Substitutions in a nanobody against a DUF433 domain-containing protein

The target is a DUF433 domain-containing protein from Chloroflexota.

Target sequence: MTIERTTHPYIIRNTAIYAGEPIIEGTRTTVRHVILLFQSGQDPEEIADSQHLSLAQVYDAISYFYDHEEEIRHYISHGE

Starting nanobody, numbered sequentially along the chain: QVQLQESGGGLVAAGGSLRLSCAASGNVSGIIVEGWYRQAPGKERELVASIILGIGTKYADSVKGRFTISRDNAKNTVYLAMASLKPEDTAVYYCAALTLSDLYRNGRGLADAPYWGQGTQVTVSS

Structure prediction before any mutation:
Amino acid sequence: MTIERTTHPYIIRNTAIYAGEPIIEGTRTTVRHVILLFQSGQDPEEIADSQHLSLAQVYDAISYFYDHEEEIRHYISHGE
Amino acid sequence: QVQLQESGGGLVAAGGSLRLSCAASGNVSGIIVEGWYRQAPGKERELVASIILGIGTKYADSVKGRFTISRDNAKNTVYLAMASLKPEDTAVYYCAALTLSDLYRNGRGLADAPYWGQGTQVTVSS
Repeated sequence: MTIERTTHPYIIRNTAIYAGEPIIEGTRTTVRHVILLFQSGQDPEEIADSQHLSLAQVYDAISYFYDHEEEIRHYISHGE
Repeated sequence: QVQLQESGGGLVAAGGSLRLSCAASGNVSGIIVEGWYRQAPGKERELVASIILGIGTKYADSVKGRFTISRDNAKNTVYLAMASLKPEDTAVYYCAALTLSDLYRNGRGLADAPYWGQGTQVTVSS
């Protein structure tokens, strides 16, 4: 497996997890999943609570989406 | 290191409209969320609306459909468009902002943010 760190301190890629889709380090929670929860009406505090994440982890995923919108929208469009 | 300045408050008749502005200056890179809070006499401060990096908004139930939060990224300015104003909307309105670096440092959300404006009075007469 290969772990690739991003410029976002809590966001990594791991080739063994979802074929390297961006995830929150130490979890199997993808940036895509955080964005979908936000779009469904959960705010960051609710996401942090429901996913057992810190607020910093949730906002870092949101910030990653902002910096990599095309990539994450691709996962959203092609995810099952 | 972020300075916030509200403007646009005033006296308006019930049913009227106002637009509040919150201009951010200083070290504004890294702002991740901004919002408007209000505090009426004798009441606790409450969230009115927030906007996260241009991708999502949240509104208090009492203002949904009447208020709109928006952001001009080029001007680092957040707006609160208030329509169909009611006497119950009378309050001091405060702008708040949170940066990623402060969030990483202390984990506190917008309600406990380190950057607040001094407030602008909105008075809605019947």

Every structure and every change in binding here comes from prediction, not from measurement.

Design 1. Together, V33E, N106S and G109P appear to impair predicted binding relative to the template, meaning the best design so far, here the starting nanobody. In the template, Val33 of CDR1 rests against target Tyr59, while in CDR3 Gly109 grazes target Leu55 and Asn106 has no lasting partner. The variant cannot be placed reliably on the target, so its contacts offer no explanation. The template stays.

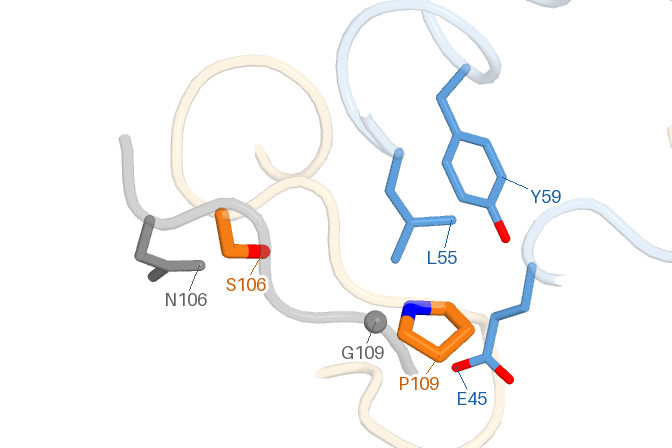
G109P and N106S with target Glu45, Leu55 and Tyr59, showing old side chains in gray, new ones in orange and target residues in blue. Here and below, any dashes link polar atoms that lie close in one sampled model; the discussion ignores those that don't recur across predictions.

Design 2. N106S alone, within CDR3, has a roughly neutral influence on predicted binding. Neither asparagine nor serine holds a steady contact with the target, so this exchange of small polar side chains probably matters little to the interface. It is not carried forward.

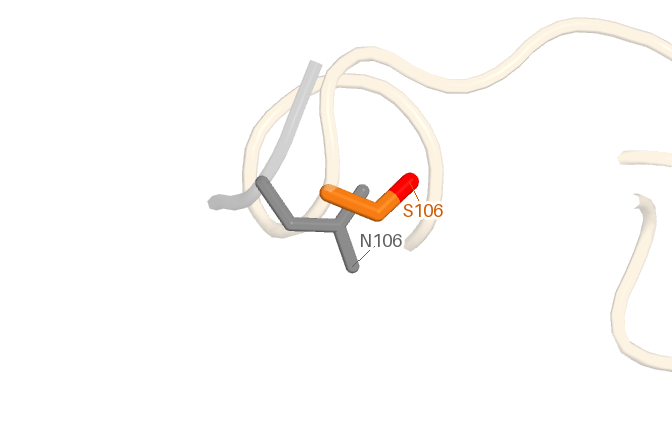
N106S, with no target residue near enough to be drawn.

Design 3. It would seem that K58T leaves predicted affinity far lower. Lys58, in CDR2, lies against target Asp43 and forms a salt bridge with it. Threonine is short and uncharged, and the variant has no dependable binding position. Since this is the only substitution, we can infer that a long, positive side chain matters here. Lys58 stays.

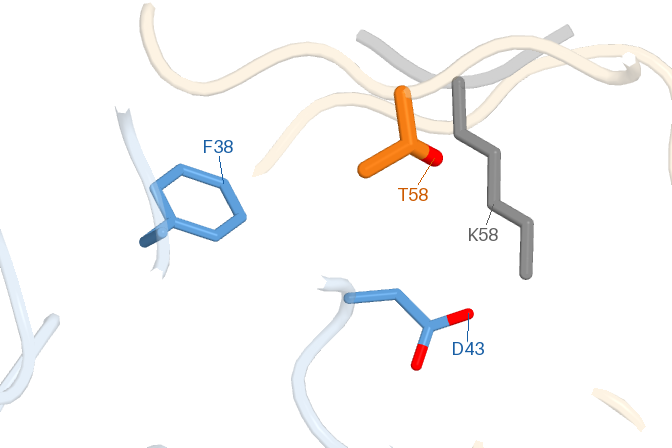
K58T with target Phe38 and Asp43.

Design 4. V33E, L103I and G109P on the target: a probable improvement in predicted binding. Glu33 hydrogen bonds to target Tyr59, which the valine side chain could not do. In CDR3, Ile103 keeps the leucine's contacts with target Ala56 and Tyr59 but gives up Leu55. Pro109 settles against that Leu55 and against target Glu45, and its ring may also stiffen the loop. Binder Ile52 loses Tyr59, and Lys58 lies less snugly against target Asp43. V33E and G109P also appear in design 1, so their value may depend on their companions, and no single substitution earns the credit. All three enter the template.

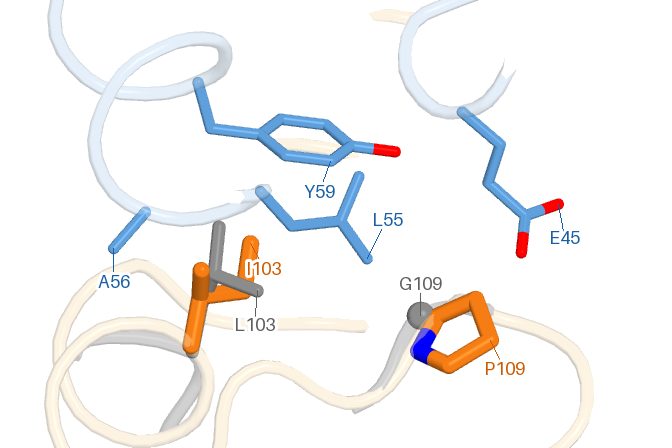
L103I and G109P with target Glu45, Leu55, Ala56 and Tyr59.

Design 5. G56Q appears to impair binding in the prediction. Gly56, in CDR2, only brushes target Phe38. Glutamine makes fuller contact with that ring, but neighboring Ile55 loses its hold on target Ile62. A side chain here may crowd the loop or restrict a backbone shape that glycine allows. An added contact is not necessarily a net gain, and Gly56 stays.

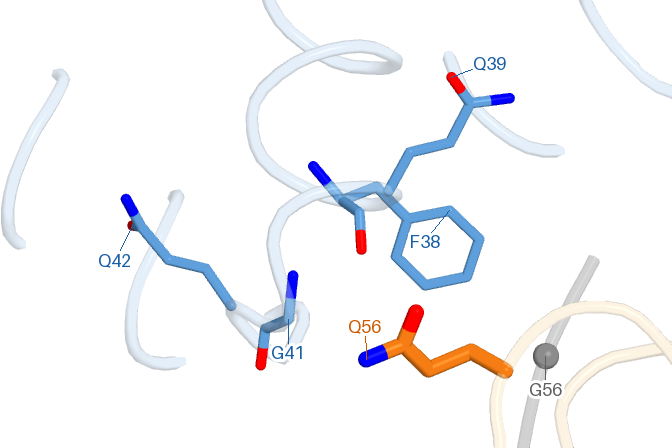
G56Q with target Phe38, Gln39, Gly41 and Gln42.

Design 6. L53N with L98F, within the binding region, strongly disfavors predicted binding. Leu53 in CDR2 lies on target Tyr66, and Leu98 in CDR3 on target Tyr59. The variant yields no trustworthy complex. Asparagine removes nonpolar surface from one tyrosine and phenylalanine brings a rigid ring to the other; either could be responsible. Both leucines stay.

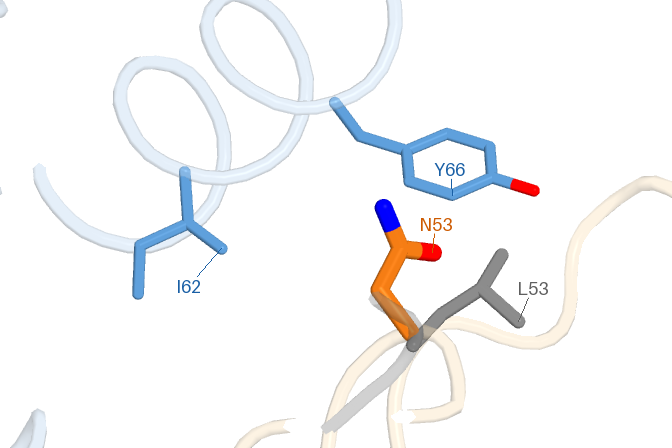
L53N with target Ile62 and Tyr66, the variant laid onto the template's pose.

Design 7. It would seem that L53H and Y104R leave predicted affinity lower. Tyr104, in CDR3, sits against target Pro9, Tyr10 and Asp60 and hydrogen bonds to Asp60. Arg104 instead touches and hydrogen bonds to target Ser63, while His53 exchanges leucine's packing on target Tyr66 for a backbone hydrogen bond. The whole binder shifts. Its Ile32 and Ile55 reach Tyr66, and its Gly54 gains a backbone hydrogen bond with target Arg73. Meanwhile, binder Ile32, Leu100 and Ile103 lose target Ser63, Tyr59 and Ala56, respectively. The new bonds apparently do not repay the lost fit, and the template stays.

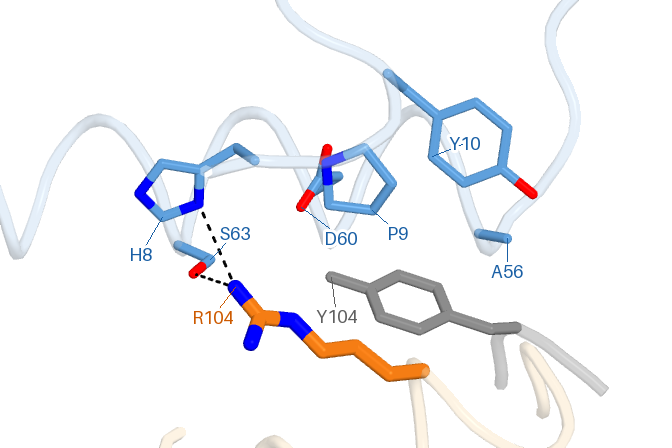
Y104R with target His8, Pro9, Tyr10, Ala56, Asp60 and Ser63.

Design 8. L53Y and G107Y on the target: probably a large impairment of predicted binding. Tyrosines replace the leucine on target Tyr66 and a CDR3 glycine that just reaches target Leu55. No reliable arrangement emerges. Either ring may be too bulky for its place, but the two effects cannot be separated. Neither is kept.

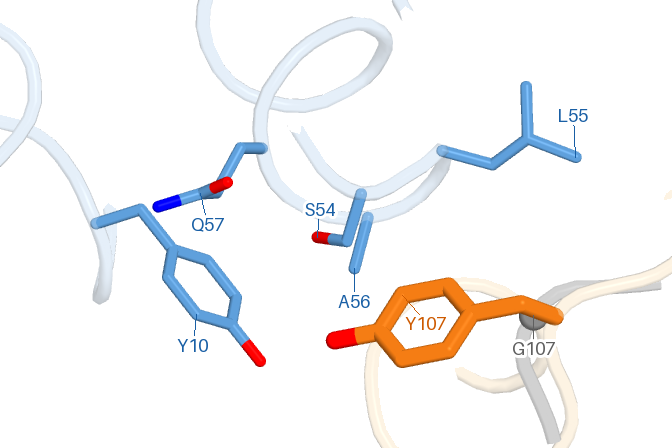
G107Y with target Tyr10, Leu55, Ala56 and Gln57, the variant laid onto the template's pose.

Design 9. L100M appears to improve predicted binding. Leu100, in CDR3, contacts target Tyr59 and Ser63; methionine keeps both and also reaches target Asp60. Its longer, unbranched side chain plausibly follows this helix surface more closely. Binder Ile55 loses target Ile62, as in design 5, so that loss need not be decisive. Met100 joins the template.

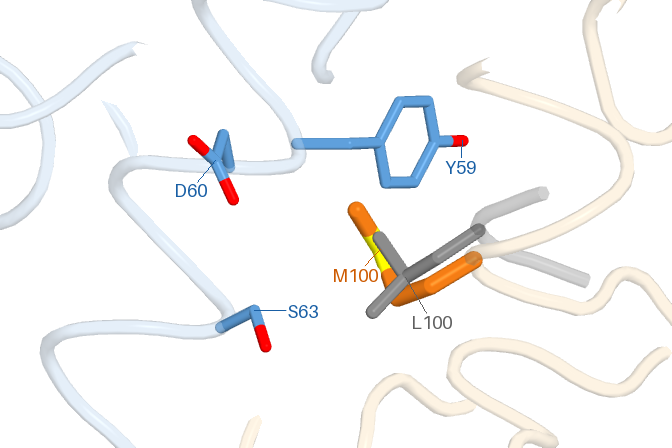
L100M with target Tyr59, Asp60 and Ser63.

Design 10. I52W with L98W, within the binding region, heavily disfavors computed binding. Ile52, in CDR2, fits against target Phe38 and Pro44, and binder Leu98 against target Tyr59. With tryptophan at both positions, the binder finds no convincing placement. These sites are already occupied by medium-sized side chains, and one or both may lack room for a double ring. The template is unchanged.

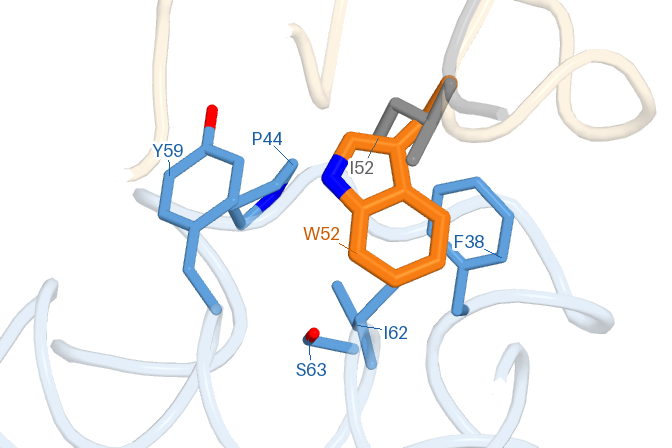
I52W with target Phe38, Pro44, Tyr59 and Ile62, the variant laid onto the template's pose.

Design 11. It would seem that L53I leaves predicted affinity much lower. Leucine rests on target Tyr66, whereas the isoleucine variant cannot be positioned with confidence. The two residues have the same size and similar hydrophobicity, but isoleucine branches closer to the backbone. This suggests that the site, or the CDR2 loop itself, is sensitive to shape. Leu53 stays.

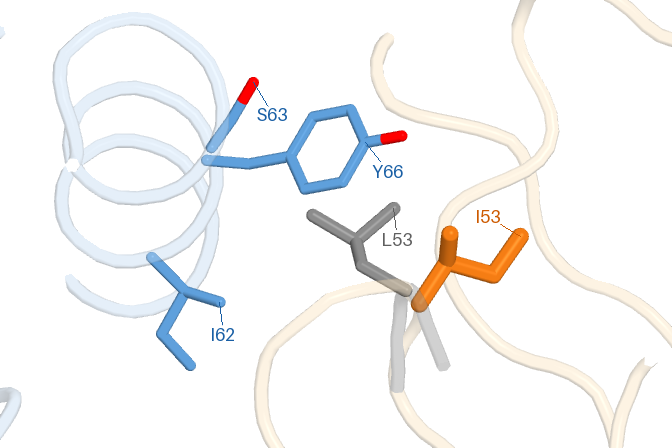
L53I with target Ile62, Ser63 and Tyr66, the variant laid onto the template's pose.

Design 12. L53E and Y104I on the target: probably a severe impairment of predicted binding. Glutamate puts a charge where leucine meets target Tyr66. Isoleucine lacks both the ring that lies against target Pro9 and Tyr10 and the hydroxyl available to target Asp60. Either change could be costly, and with no credible complex to inspect we cannot divide the blame. Both are dropped.

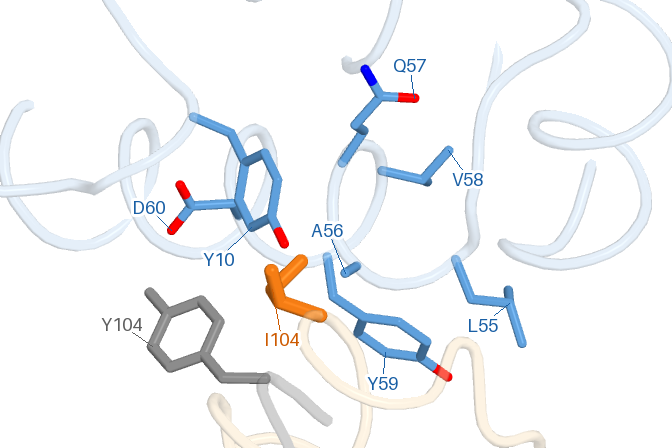
Y104I with target Tyr10, Ala56, Tyr59 and Asp60, the variant laid onto the template's pose.

Design 13. L98M and A111R together appear to improve computed binding. Met98 continues leucine's contact with target Tyr59. Further along CDR3, Ala111 has no steady partner, but arginine reaches target Glu45 and forms a salt bridge. That charge pair is the most visible gain, although a better fit by the flexible methionine may also contribute. Both pass into the template.

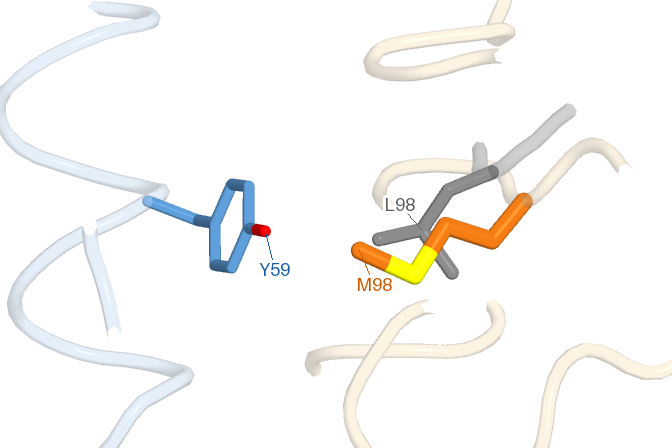
L98M with target Tyr59.

Design 14. M100L with R111A, within CDR3, strongly disfavors predicted binding. Leu100 retains target Tyr59 and Ser63 but no longer reaches Asp60, and Ala111 cannot form the salt bridge to target Glu45. This double reversal supports the joint value of Met100 and Arg111 and suggests that Met98 cannot sustain the gains without them. The template keeps both.

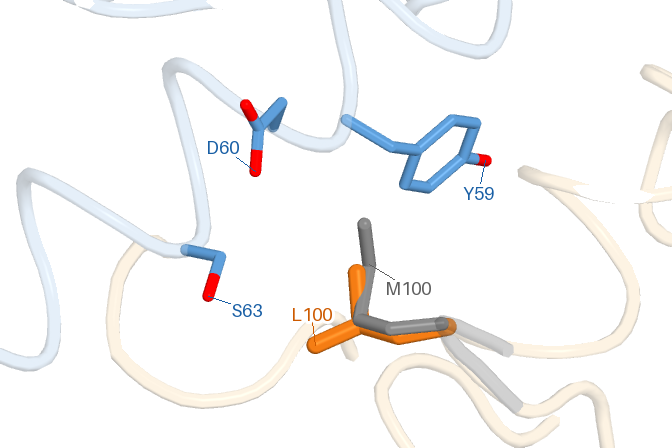
M100L with target Tyr59, Asp60 and Ser63.

Design 15. It would seem that G56V and Y104V leave predicted affinity far lower. Val56 meets target Phe38 and Tyr66, more than glycine does. Val104, however, keeps only target Tyr10, losing Pro9 and both the packing and the hydrogen bond at Asp60. The binder also shifts on the target. Valine is probably too small to stand in for tyrosine, though design 5 suggests that filling position 56 may carry its own cost. Neither is retained.

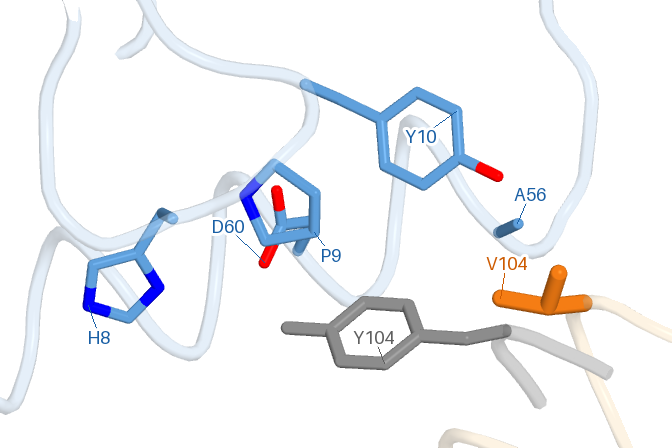
Y104V with target His8, Pro9, Tyr10, Ala56 and Asp60.

Design 16. P109R on the target: probably a large impairment of predicted binding. Pro109 lies against target Glu45 and Leu55. Arg109 stays on Glu45 and forms a salt bridge with it, but leaves Leu55, and binder Arg111 loses its own bridge to Glu45. The arginines seem to compete for one partner, so the bridge merely moves, while proline's nonpolar contact and rigidity are lost. Pro109 stays.

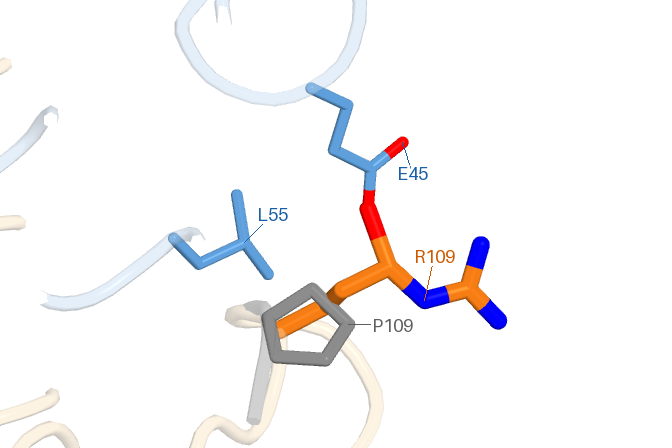
P109R with target Glu45 and Leu55.

Design 17. L53S, I103L and P109G appear to impair predicted binding severely. Ser53 scarcely reaches target Tyr66, and Gly109 only skims target Glu45 and Leu55. Leu103 contacts target Ala56 and Tyr59, just as isoleucine does. Binder Ile52 and Ile55 gain target Ile62, while Ile52 loses Pro44. The thinner contacts at positions 53 and 109 are the likeliest causes, although neither is isolated. The template is unchanged.

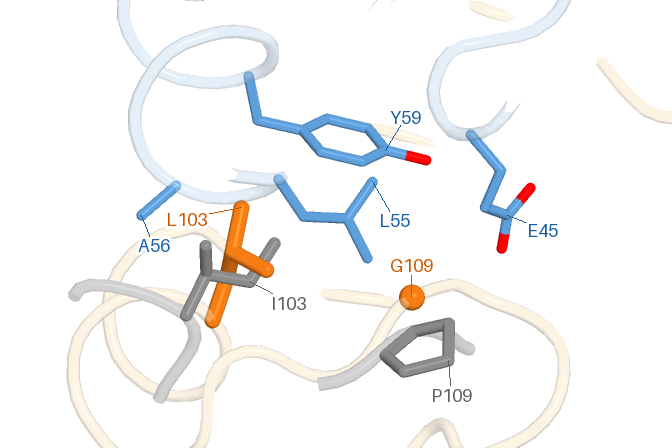
I103L and P109G with target Glu45, Leu55, Ala56 and Tyr59.

Design 18. I52P with R111T, within the binding region, sharply disfavors predicted binding. Proline replaces the isoleucine on target Phe38 and Pro44 and may distort the CDR2 backbone. Threonine has neither the reach nor the charge for a salt bridge to target Glu45. The variant has no well-defined position on the target, so both explanations remain tentative. Neither substitution is kept.

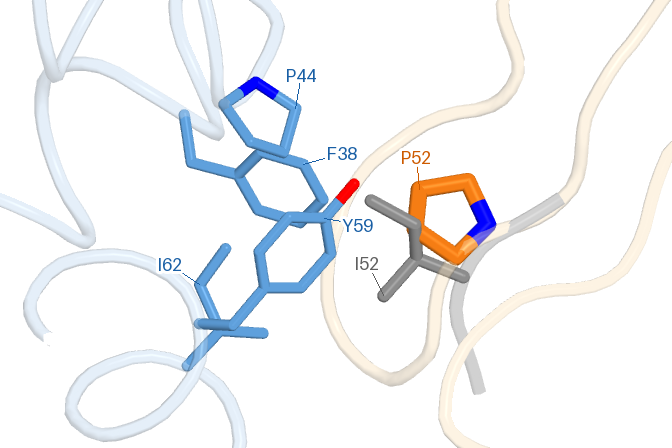
I52P with target Phe38, Pro44, Tyr59 and Ile62, the variant laid onto the template's pose.

The best design overall is design 13, which carries V33E, L98M, L100M, L103I, G109P and A111R. It is predicted to bind far better than the starting nanobody, and its interface is modelled with confidence.

Final sequence: QVQLQESGGGLVAAGGSLRLSCAASGNVSGIIEEGWYRQAPGKERELVASIILGIGTKYADSVKGRFTISRDNAKNTVYLAMASLKPEDTAVYYCAAMTMSDIYRNGRPLRDAPYWGQGTQVTVSS

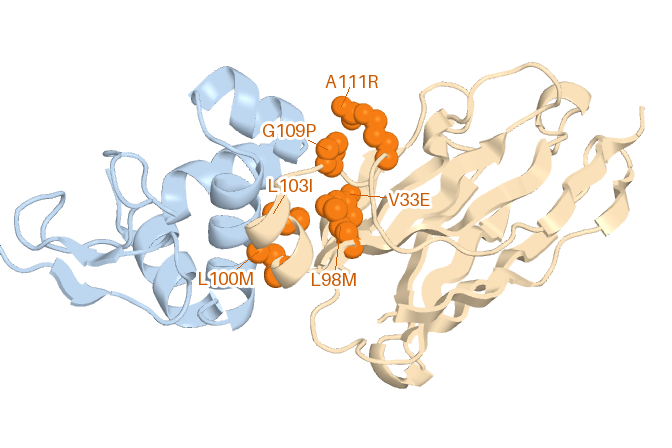
The whole final complex, with the target in pale blue, the binder in pale orange and the side chains that differ from the start as orange spheres.

The predictions favor a binder centered on target Tyr59, surrounding its ring with the medium-sized nonpolar side chains of Ile32, Met98, Met100 and Ile103 and offering it a hydrogen bond from Glu33. Methionine suits position 100, where it also spans target Asp60 and Ser63. Nearby, the predictions favor tyrosine at 104, with a ring for target Pro9 and Tyr10 and a hydrogen bond for Asp60, and proline at 109 against target Glu45 and Leu55. In CDR2, they favor Ile52 on target Phe38 and Pro44, Leu53 on Tyr66, Ile55 on Phe65, and no side chain at 56. The target's Asp43 and Glu45 are each best served by one long, positive partner, binder Lys58 and Arg111 respectively.

The clearest things to avoid, each predicted to be harmful on its own, are threonine at 58, glutamine at 56, a competing arginine at 109, and even the conservative isoleucine at 53. Aromatic rings at 52, 53, 98 or 107 and replacements for Tyr104 are also disfavored, though less certainly, because each is seen only alongside another substitution.